Client: The target is dUTPase from Ligilactobacillus faecis, possibly just one domain of it: MDITKLAELARRDKTLPLLPLKDPLNEKKASLYAELELNLATFFRSPKEERLKRYCIVLKDFLAIANETKWLYLLLLDEQQIVQFSTKWQTRSLNVLYLILQQQVNKSYFERKSEPLVHAWHIFIKYGLVEAGFTPEQIEEKYYELYA

The starting design is a 93-residue minibinder: GERYELEAYVFKKKNGFFILLEQIQRETSSIREAFELPRSILKSLGLENAEYYYFFDEDEDDDGKKYYAFELFVKDKNGNFIYFIFLEFYLKQ

Structure prediction before any mutation:
């Protein structure tokens, strides 16, 4: 899965944010984080037939933040990381998983730190590959359909 | 005099993934050397004439320390990324 290509496509996305911008110069990071949080909620609520599409929308929101912050290099995935993510991991309830994802995303924004965002990213990637059962090829193909 | 710390990460695309080939950490008193490092890295990889684009930014960490960041995206003839290079540098006290 070519994260740099996905991030390039995220830069080209012209979709208006879900929440209106009052001060575009000073709200861009807040808007990107809020977009990620809203679309995370939508993904976990989504019916099975929309889940892959909504998963890709969340991926795009992560990458939009990484593009803005210059943290993309921290979200790259190598083969060893994918193998480690595919190793069985003790899953929590969906309620706890959702709360952890939202907590980490919020922590990244308010503390201005990459580490919680990277943690949320890895959790979300692992969830998609292990729990939701998406392949990297399925994710990449759907993402290109949405954002190419 | 003033000292700059430089850190560079060189990733190569292999089998659909980016693999970290090299992590360079240096200290220099020359800001010019810091801004020339991206070109030097490309030259050492034989990519001096490759198609690429970059993004540059200046930001602050939590301690108020200013730093500079480069993201270089190197493409093959078909527009596929083959290398990604991240470089940051900042003034040491």
């Amino acid at each position: 899965m070519d994260i740099t290509k996905l991030a390039e496509l995220a830069r080209r996305d012209k979709t208006l944010p879900l929440l209106p911008l009052k001060d575009p110069l000073n709200e861009k990071k807040a808007s990107l984080y809020a977009e990620l949080e809203l679309n995370l909620a939508t993904f976990f609520r989504s019916p099975k037939e929309e889940r892959l599409k909504r998963y890709c929308i969340v991926l795009k929101d992560f990458l939009a933040i990484a593009n803005e912050t210059k943290w993309l290099y921290l979200l790259l995935l190598d083969e060893q990381q994918i193998v480690q993510f595919s190793t069985k991991w003790q899953t929590r309830s969906l309620n706890v998983l959702y709360l952890i994802l939202q907590q980490q995303v919020n922590k990244s924004y308010f503390e201005r730190k990459s580490e919680p965002l990277v943690h949320a990213w890895h959790i979300f990637i692992k969830y998609g590959l292990v729990e939701a059962g998406f392949t990297p090829e399925q994710i990449e193909e759907k993402y290109y359909e949405l954002y190419a | 005099g003033e000292r700059y710390e430089l850190e560079a990460y060189v990733f190569k695309k292999k089998n659909g993934f980016f693999i970290l080939l090299e992590q360079i950490q240096r200290e220099t008193s020359s800001i010019r050397e810091a801004f020339e490092l991206p070109r030097s890295i490309l030259k050492s990889l034989g990519l001096e004439n490759a198609e690429y684009y970059y993004f540059f930014d200046e930001d602050e960490d939590d301690d108020g320390k200013k730093y500079y960041a480069f993201e270089l995206f190197v493409k093959d003839k078909n527009g596929n990324f083959i290398y990604f290079i991240f470089l940051e540098f900042y003034l040491k006290q």

Where do they meet?

Consultant: The binder lays its strands against a largely helical site. Its aromatic residues cover the target's T4, L72, Y73 and L76, while its charged residues pair with target side chains such as D2, E8, R11 and K70. All structures and binding effects here are computed predictions, not experimental measurements.

Client: Call the best design so far the template. The first trial edits K to H at position 75 and F to H at position 86. K75 forms a salt bridge with the target's E8, and F86 rests on its Y73. What happens?

Consultant: Predicted affinity is about unchanged, so the template stays. H75 has no lasting target contact, while H86 lies against K70 as well as Y73. A loss and a gain may cancel, but the pair cannot be separated.

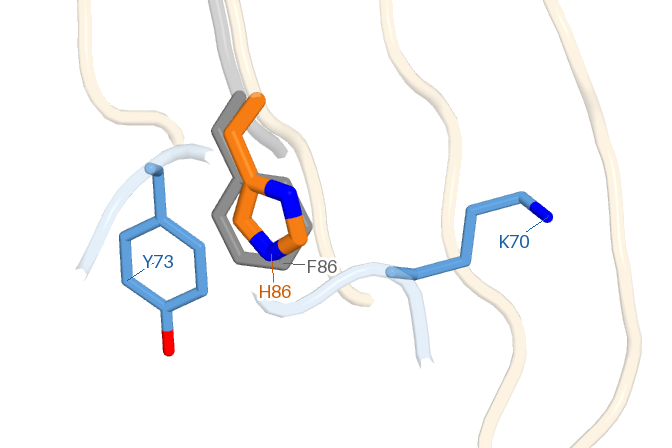
F to H at position 86 beside target K70 and Y73, with the old side chain gray, the new one orange and target residues blue. Each close-up shows one of several predicted models, with close polar atoms joined by dashes; the discussion ignores those that don't recur across predictions.

Client: What about L to H at position 87, in the fifth strand? L87 makes no stable contact with the target.

Consultant: It scores above the template and is carried forward. H87 stays off the target too, though the binder's D62 now leans on target R112. Any benefit is probably indirect; the contacts do not really explain it.

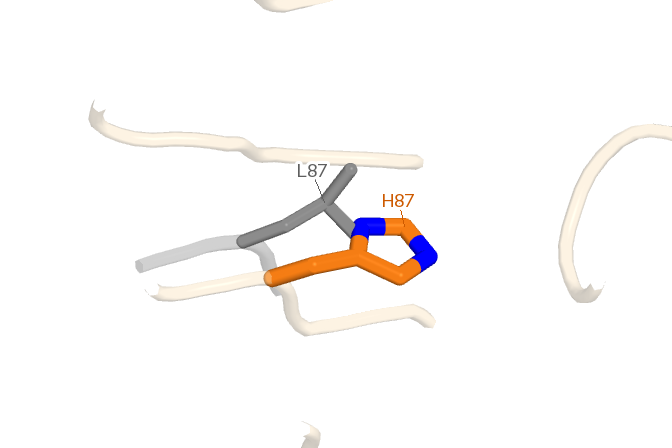
L to H at position 87, with no target residue near enough to draw.

Client: Next is E to N at position 71, in the fourth strand. E71 pairs with the target's R11 and lies against its K70.

Consultant: Predicted affinity falls sharply, and the edit is dropped. No reliable binding pose emerges, so there are no new contacts to read. Asparagine is shorter and uncharged, but that alone does not establish the cause.

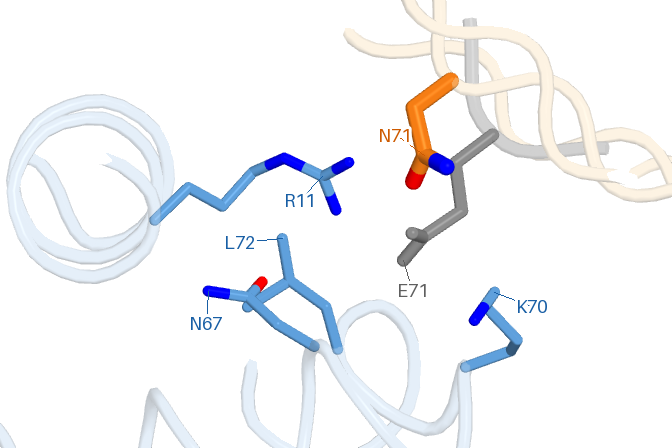
E to N at position 71, with target R11, N67, K70 and L72.

Client: And E to L at position 71, replacing that same partner of R11 and K70?

Consultant: This underperforms badly in silico, again without a trustworthy pose, so E71 remains. Leucine and asparagine both branch close to the backbone and may fit this spot poorly, though that is only a guess.

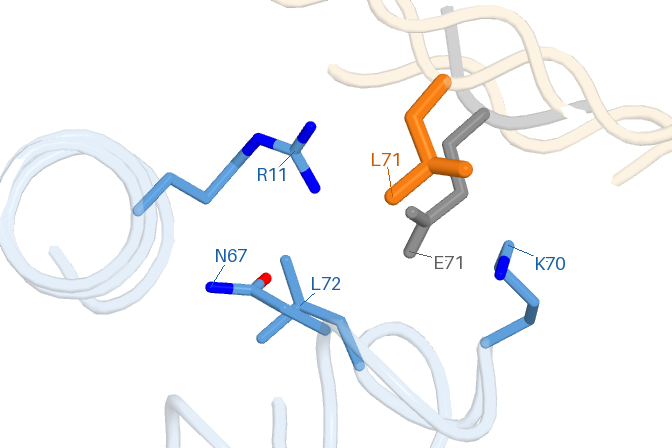
E to L at position 71, with target R11, N67, K70 and L72.

Client: How about F to H at position 18, in the second strand? F18 sits against the target's T4.

Consultant: Predicted affinity rises a great deal, making this the new template. H18 touches D2, T4 and L76, hydrogen bonds to T4, and forms a backbone-to-backbone hydrogen bond with L77. Nearby, the binder's N15 bonds to target E79, and its G16 pairs backbones with M1 and D2. A smaller ring with polar nitrogens probably suits the threonine hydroxyl and lets this whole stretch settle closer.

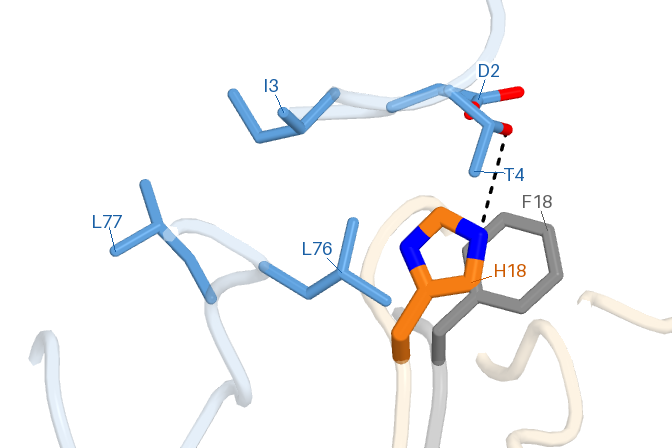
F to H at position 18, with target D2, I3, T4, L76 and L77.

Client: Now F to L at position 70, in the binder's fourth strand. F70 has no persistent target contact.

Consultant: It scores level with the template and is not kept. L70 does not engage the target either, so the interface seems indifferent to this exchange of hydrophobic side chains.

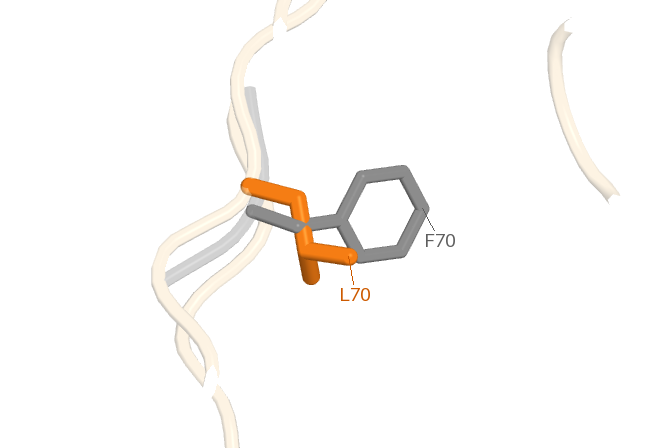
F to L at position 70, with no target residue in drawing range.

Client: What of F to W at position 81? This loop residue covers the target's T4, K5 and E8.

Consultant: Predicted affinity holds steady, and F81 stays. W81 keeps no firm hold on the target, and hydrogen bonds from binder N15 to E79 and binder Y53 to E8 disappear, while H18 gains contact with target I3. Those losses cost surprisingly little, which suggests the loop's packing is dispensable.

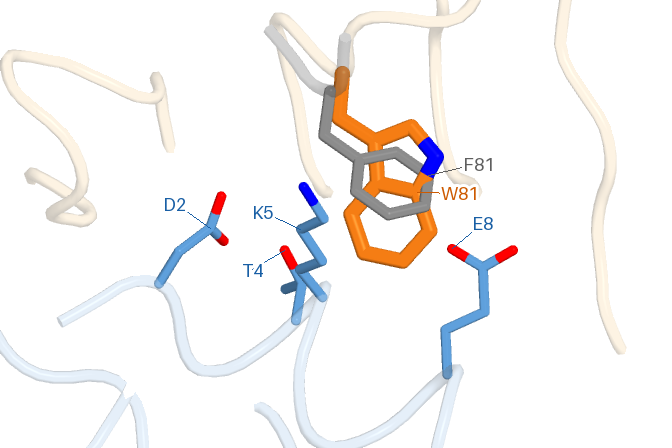
F to W at position 81, with target D2, T4, K5 and E8.

Client: Then F to Y at position 55, in the third strand, where F55 rests against the target's R11?

Consultant: That outperforms the template in silico and replaces it. Y55 retains R11 and now both touches and hydrogen bonds to E8. The binder's Y53 and F73 also close onto E8, although H18 loses its hydrogen bond to T4. Tyrosine likely fits because it keeps the ring while offering a hydroxyl to a charged patch.

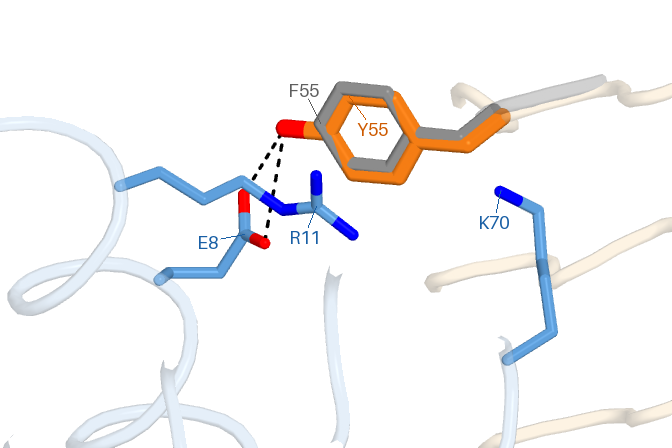
F to Y at position 55, with target E8, R11 and K70.

Client: The next trial combines D to L at position 59 with F to Y at position 86. In the current template D59 has no stable target contact, and F86 lies on Y73.

Consultant: Predicted affinity rises, and both edits go forward. L59 settles against target K70, Y86 stays on Y73, and the binder's E60 gains a salt bridge with R112. Leucine may suit the hydrocarbon stem of that lysine, and tyrosine preserves the aromatic pairing, but neither edit can be credited alone.

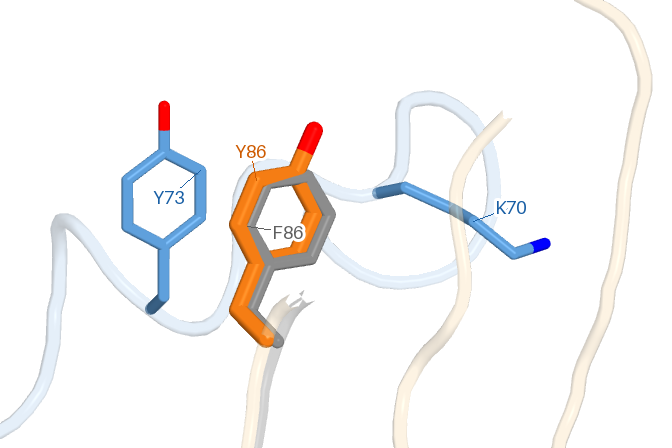
F to Y at position 86, with target K70 and Y73.

Client: What about E to Y at position 60 together with A to V at position 69? E60 holds that bridge to R112, and A69 touches target K70.

Consultant: The pair scores about the same as the template, so neither is adopted. V69 still touches K70, but Y60 finds no regular partner. The binder's D57 loses its packing on K70, as does D62 on R112 and K113. Those contacts appear to carry little weight, unless something offsets their loss.

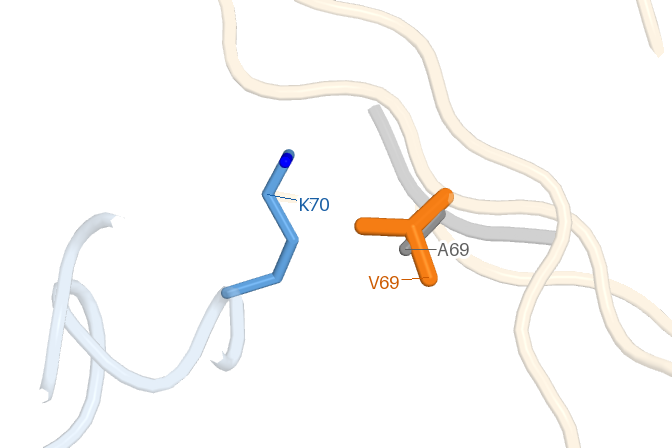
A to V at position 69, with target K70.

Client: And Y to K at position 53, in the third strand? Y53 lies against the target's E8 and hydrogen bonds to it.

Consultant: There is no real shift in predicted affinity, so Y53 is retained. K53 forms a salt bridge with E8, and binder Y86 picks up target K70. One way of satisfying the glutamate apparently substitutes for another.

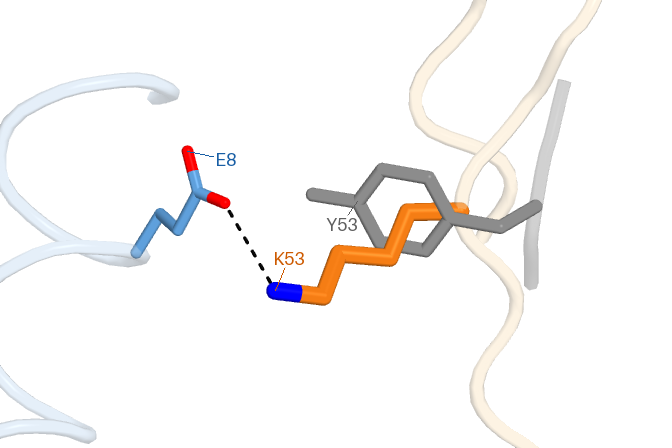
Y to K at position 53, with target E8.

Client: What about Y to K at position 9, in the first strand, where Y9 meets the target's Y73?

Consultant: It scores far below the template and is discarded. K9 makes no sustained contact, and losses spread across the interface: binder F17 with P136, Y55's hydrogen bond with R11, and E60's bridge with R112. The ring against Y73 probably helps seat the whole sheet, which a flexible, charged lysine seems unable to do.

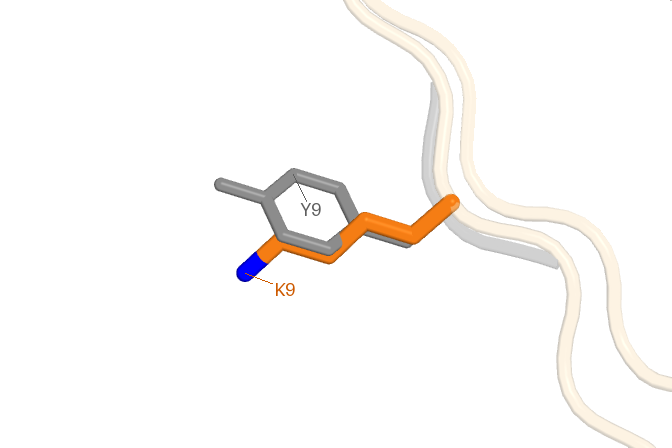
Y to K at position 9, with the old binder overlaid on the new pose and no target residue close enough to draw.

Client: Next, E to W at position 60, in the third strand, replacing the salt bridge partner of target R112.

Consultant: It performs on a par in silico, and the template stands. W60 forms no lasting contact, so the large ring seems to find nothing to cover, and the bridge is hardly missed.

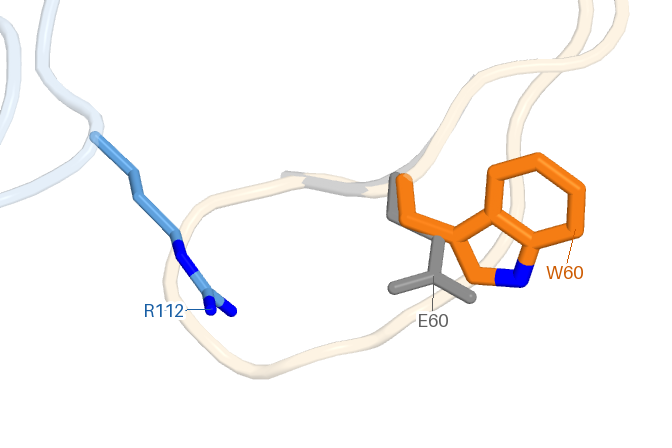
E to W at position 60, with target R112.

Client: And E to D at position 60, which puts a shorter acid opposite R112?

Consultant: Predicted affinity is essentially flat, so E60 stays. D60 does not hold the bridge, perhaps for lack of reach. Exposed salt bridges often contribute little because water competes for both charges.

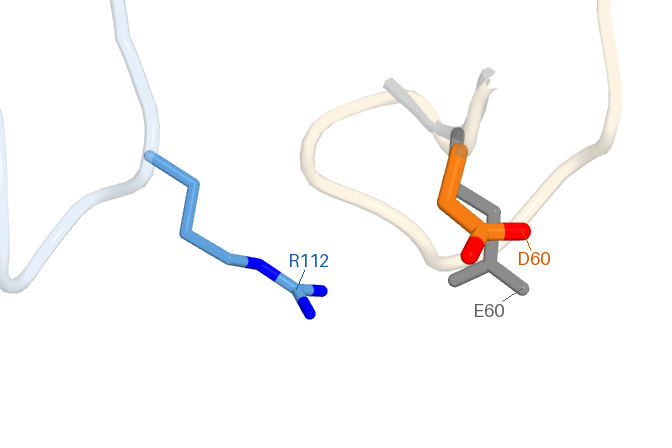
E to D at position 60, with target R112.

Client: How does E to A at position 71 fare? E71 still bridges to the target's R11 and touches K70.

Consultant: It scores even with the template and is not taken up. A71 keeps the K70 contact without the bridge, and binder Y86 also reaches K70. So the charge is not essential here. Asparagine and leucine may have suffered from their shape, but they were tried on an earlier template, before Y55 offered R11 a hydrogen bond.

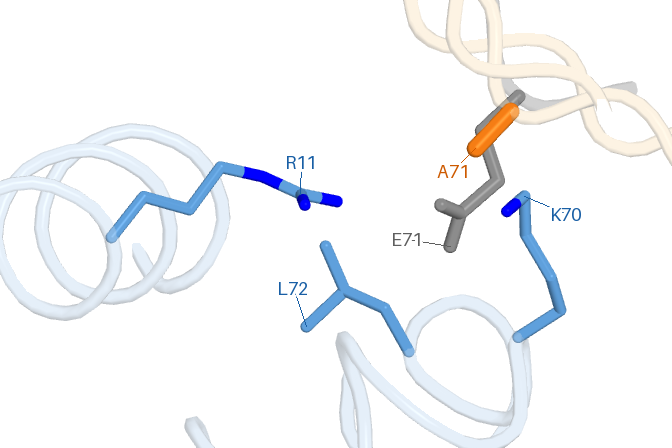
E to A at position 71, with target R11, K70 and L72.

Client: What about F to V at position 73, in the fourth strand? The binder's F73 covers target T4, E8 and L72.

Consultant: Predicted affinity barely moves, and F73 is kept. V73 only grazes E8, and the hydrogen bonds from Y53 to E8 and Y55 to R11 vanish, while Y86 gains K70. The contacts do not explain why so much can go at so little cost.

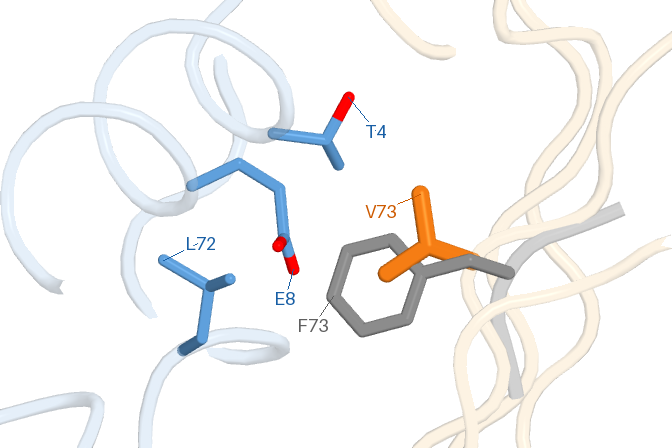
F to V at position 73, with target T4, E8 and L72.

Client: Then I to G at position 19, in the second strand? I19 just brushes the target's D78.

Consultant: This underperforms severely in silico and is set aside. No dependable pose is found. So light a contact hardly accounts for that; more likely, flexible glycine unsettles the strand that presents F17 and H18.

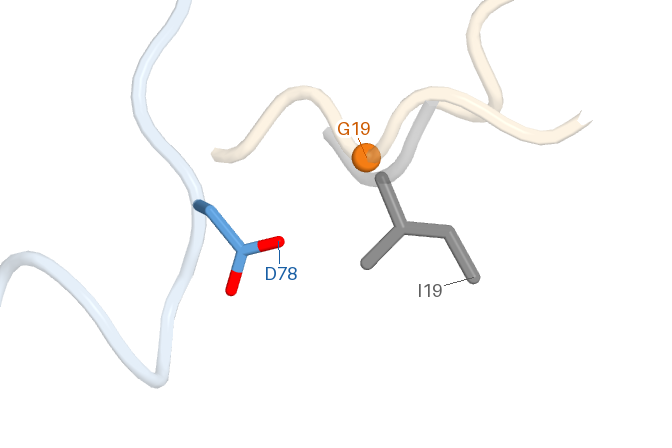
I to G at position 19, with the variant overlaid on the earlier design's pose and target D78 shown.

Client: And E to I at position 60, again replacing the partner of R112?

Consultant: It scores alongside the template, which is retained. I60 has no consistent target contact. Aromatic, acidic and aliphatic replacements all seem tolerated here, with none offering a gain.

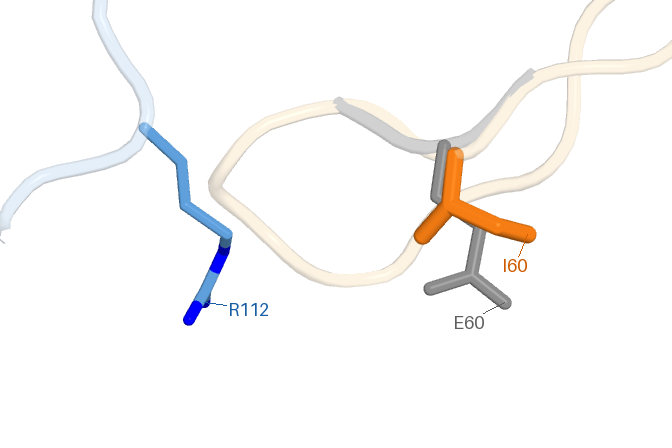
E to I at position 60, with target R112.

Client: Which design comes out best overall?

Consultant: The template from trial 9, which carries H18, Y55, L59, Y86 and H87. It scores far above the starting design, with a confidently predicted interface that includes H18's hydrogen bond to T4. Its sequence is: GERYELEAYVFKKKNGFHILLEQIQRETSSIREAFELPRSILKSLGLENAEYYYYFDELEDDDGKKYYAFELFVKDKNGNFIYFIYHEFYLKQ

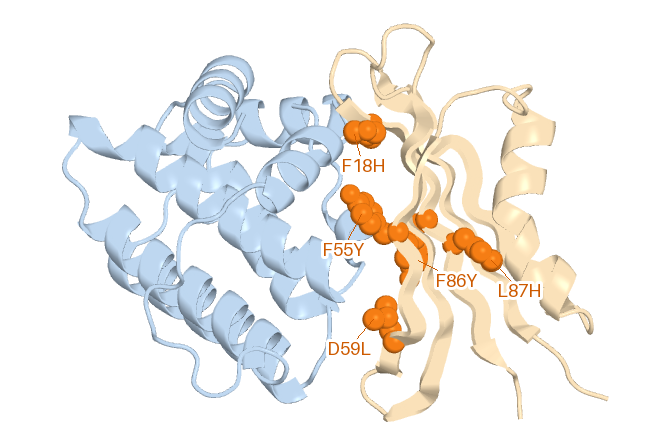
The whole final complex, with the target pale blue, the binder pale orange and side chains that differ from the start as orange spheres.

Client: So what does this target want from a binder?

Consultant: The predictions favor an aromatic ring at binder position 9 against target Y73, in a patch shared with binder F11, F84 and Y86. They favor histidine at 18, a small polar ring by T4, with the neighboring backbone pairing to M1, D2 and L77. Tyrosine at 55 suits the charged E8 and R11 patch. Leucine at 59, against K70, is favored together with tyrosine at 86, and histidine at 87 helps for unclear reasons.

Position 60 is permissive, and the replacements tried at 53, 70, 73 and 81 make little predicted difference. At 71, glutamate or alanine serves. The predictions argue against asparagine or leucine there, lysine at 9, and glycine at 19.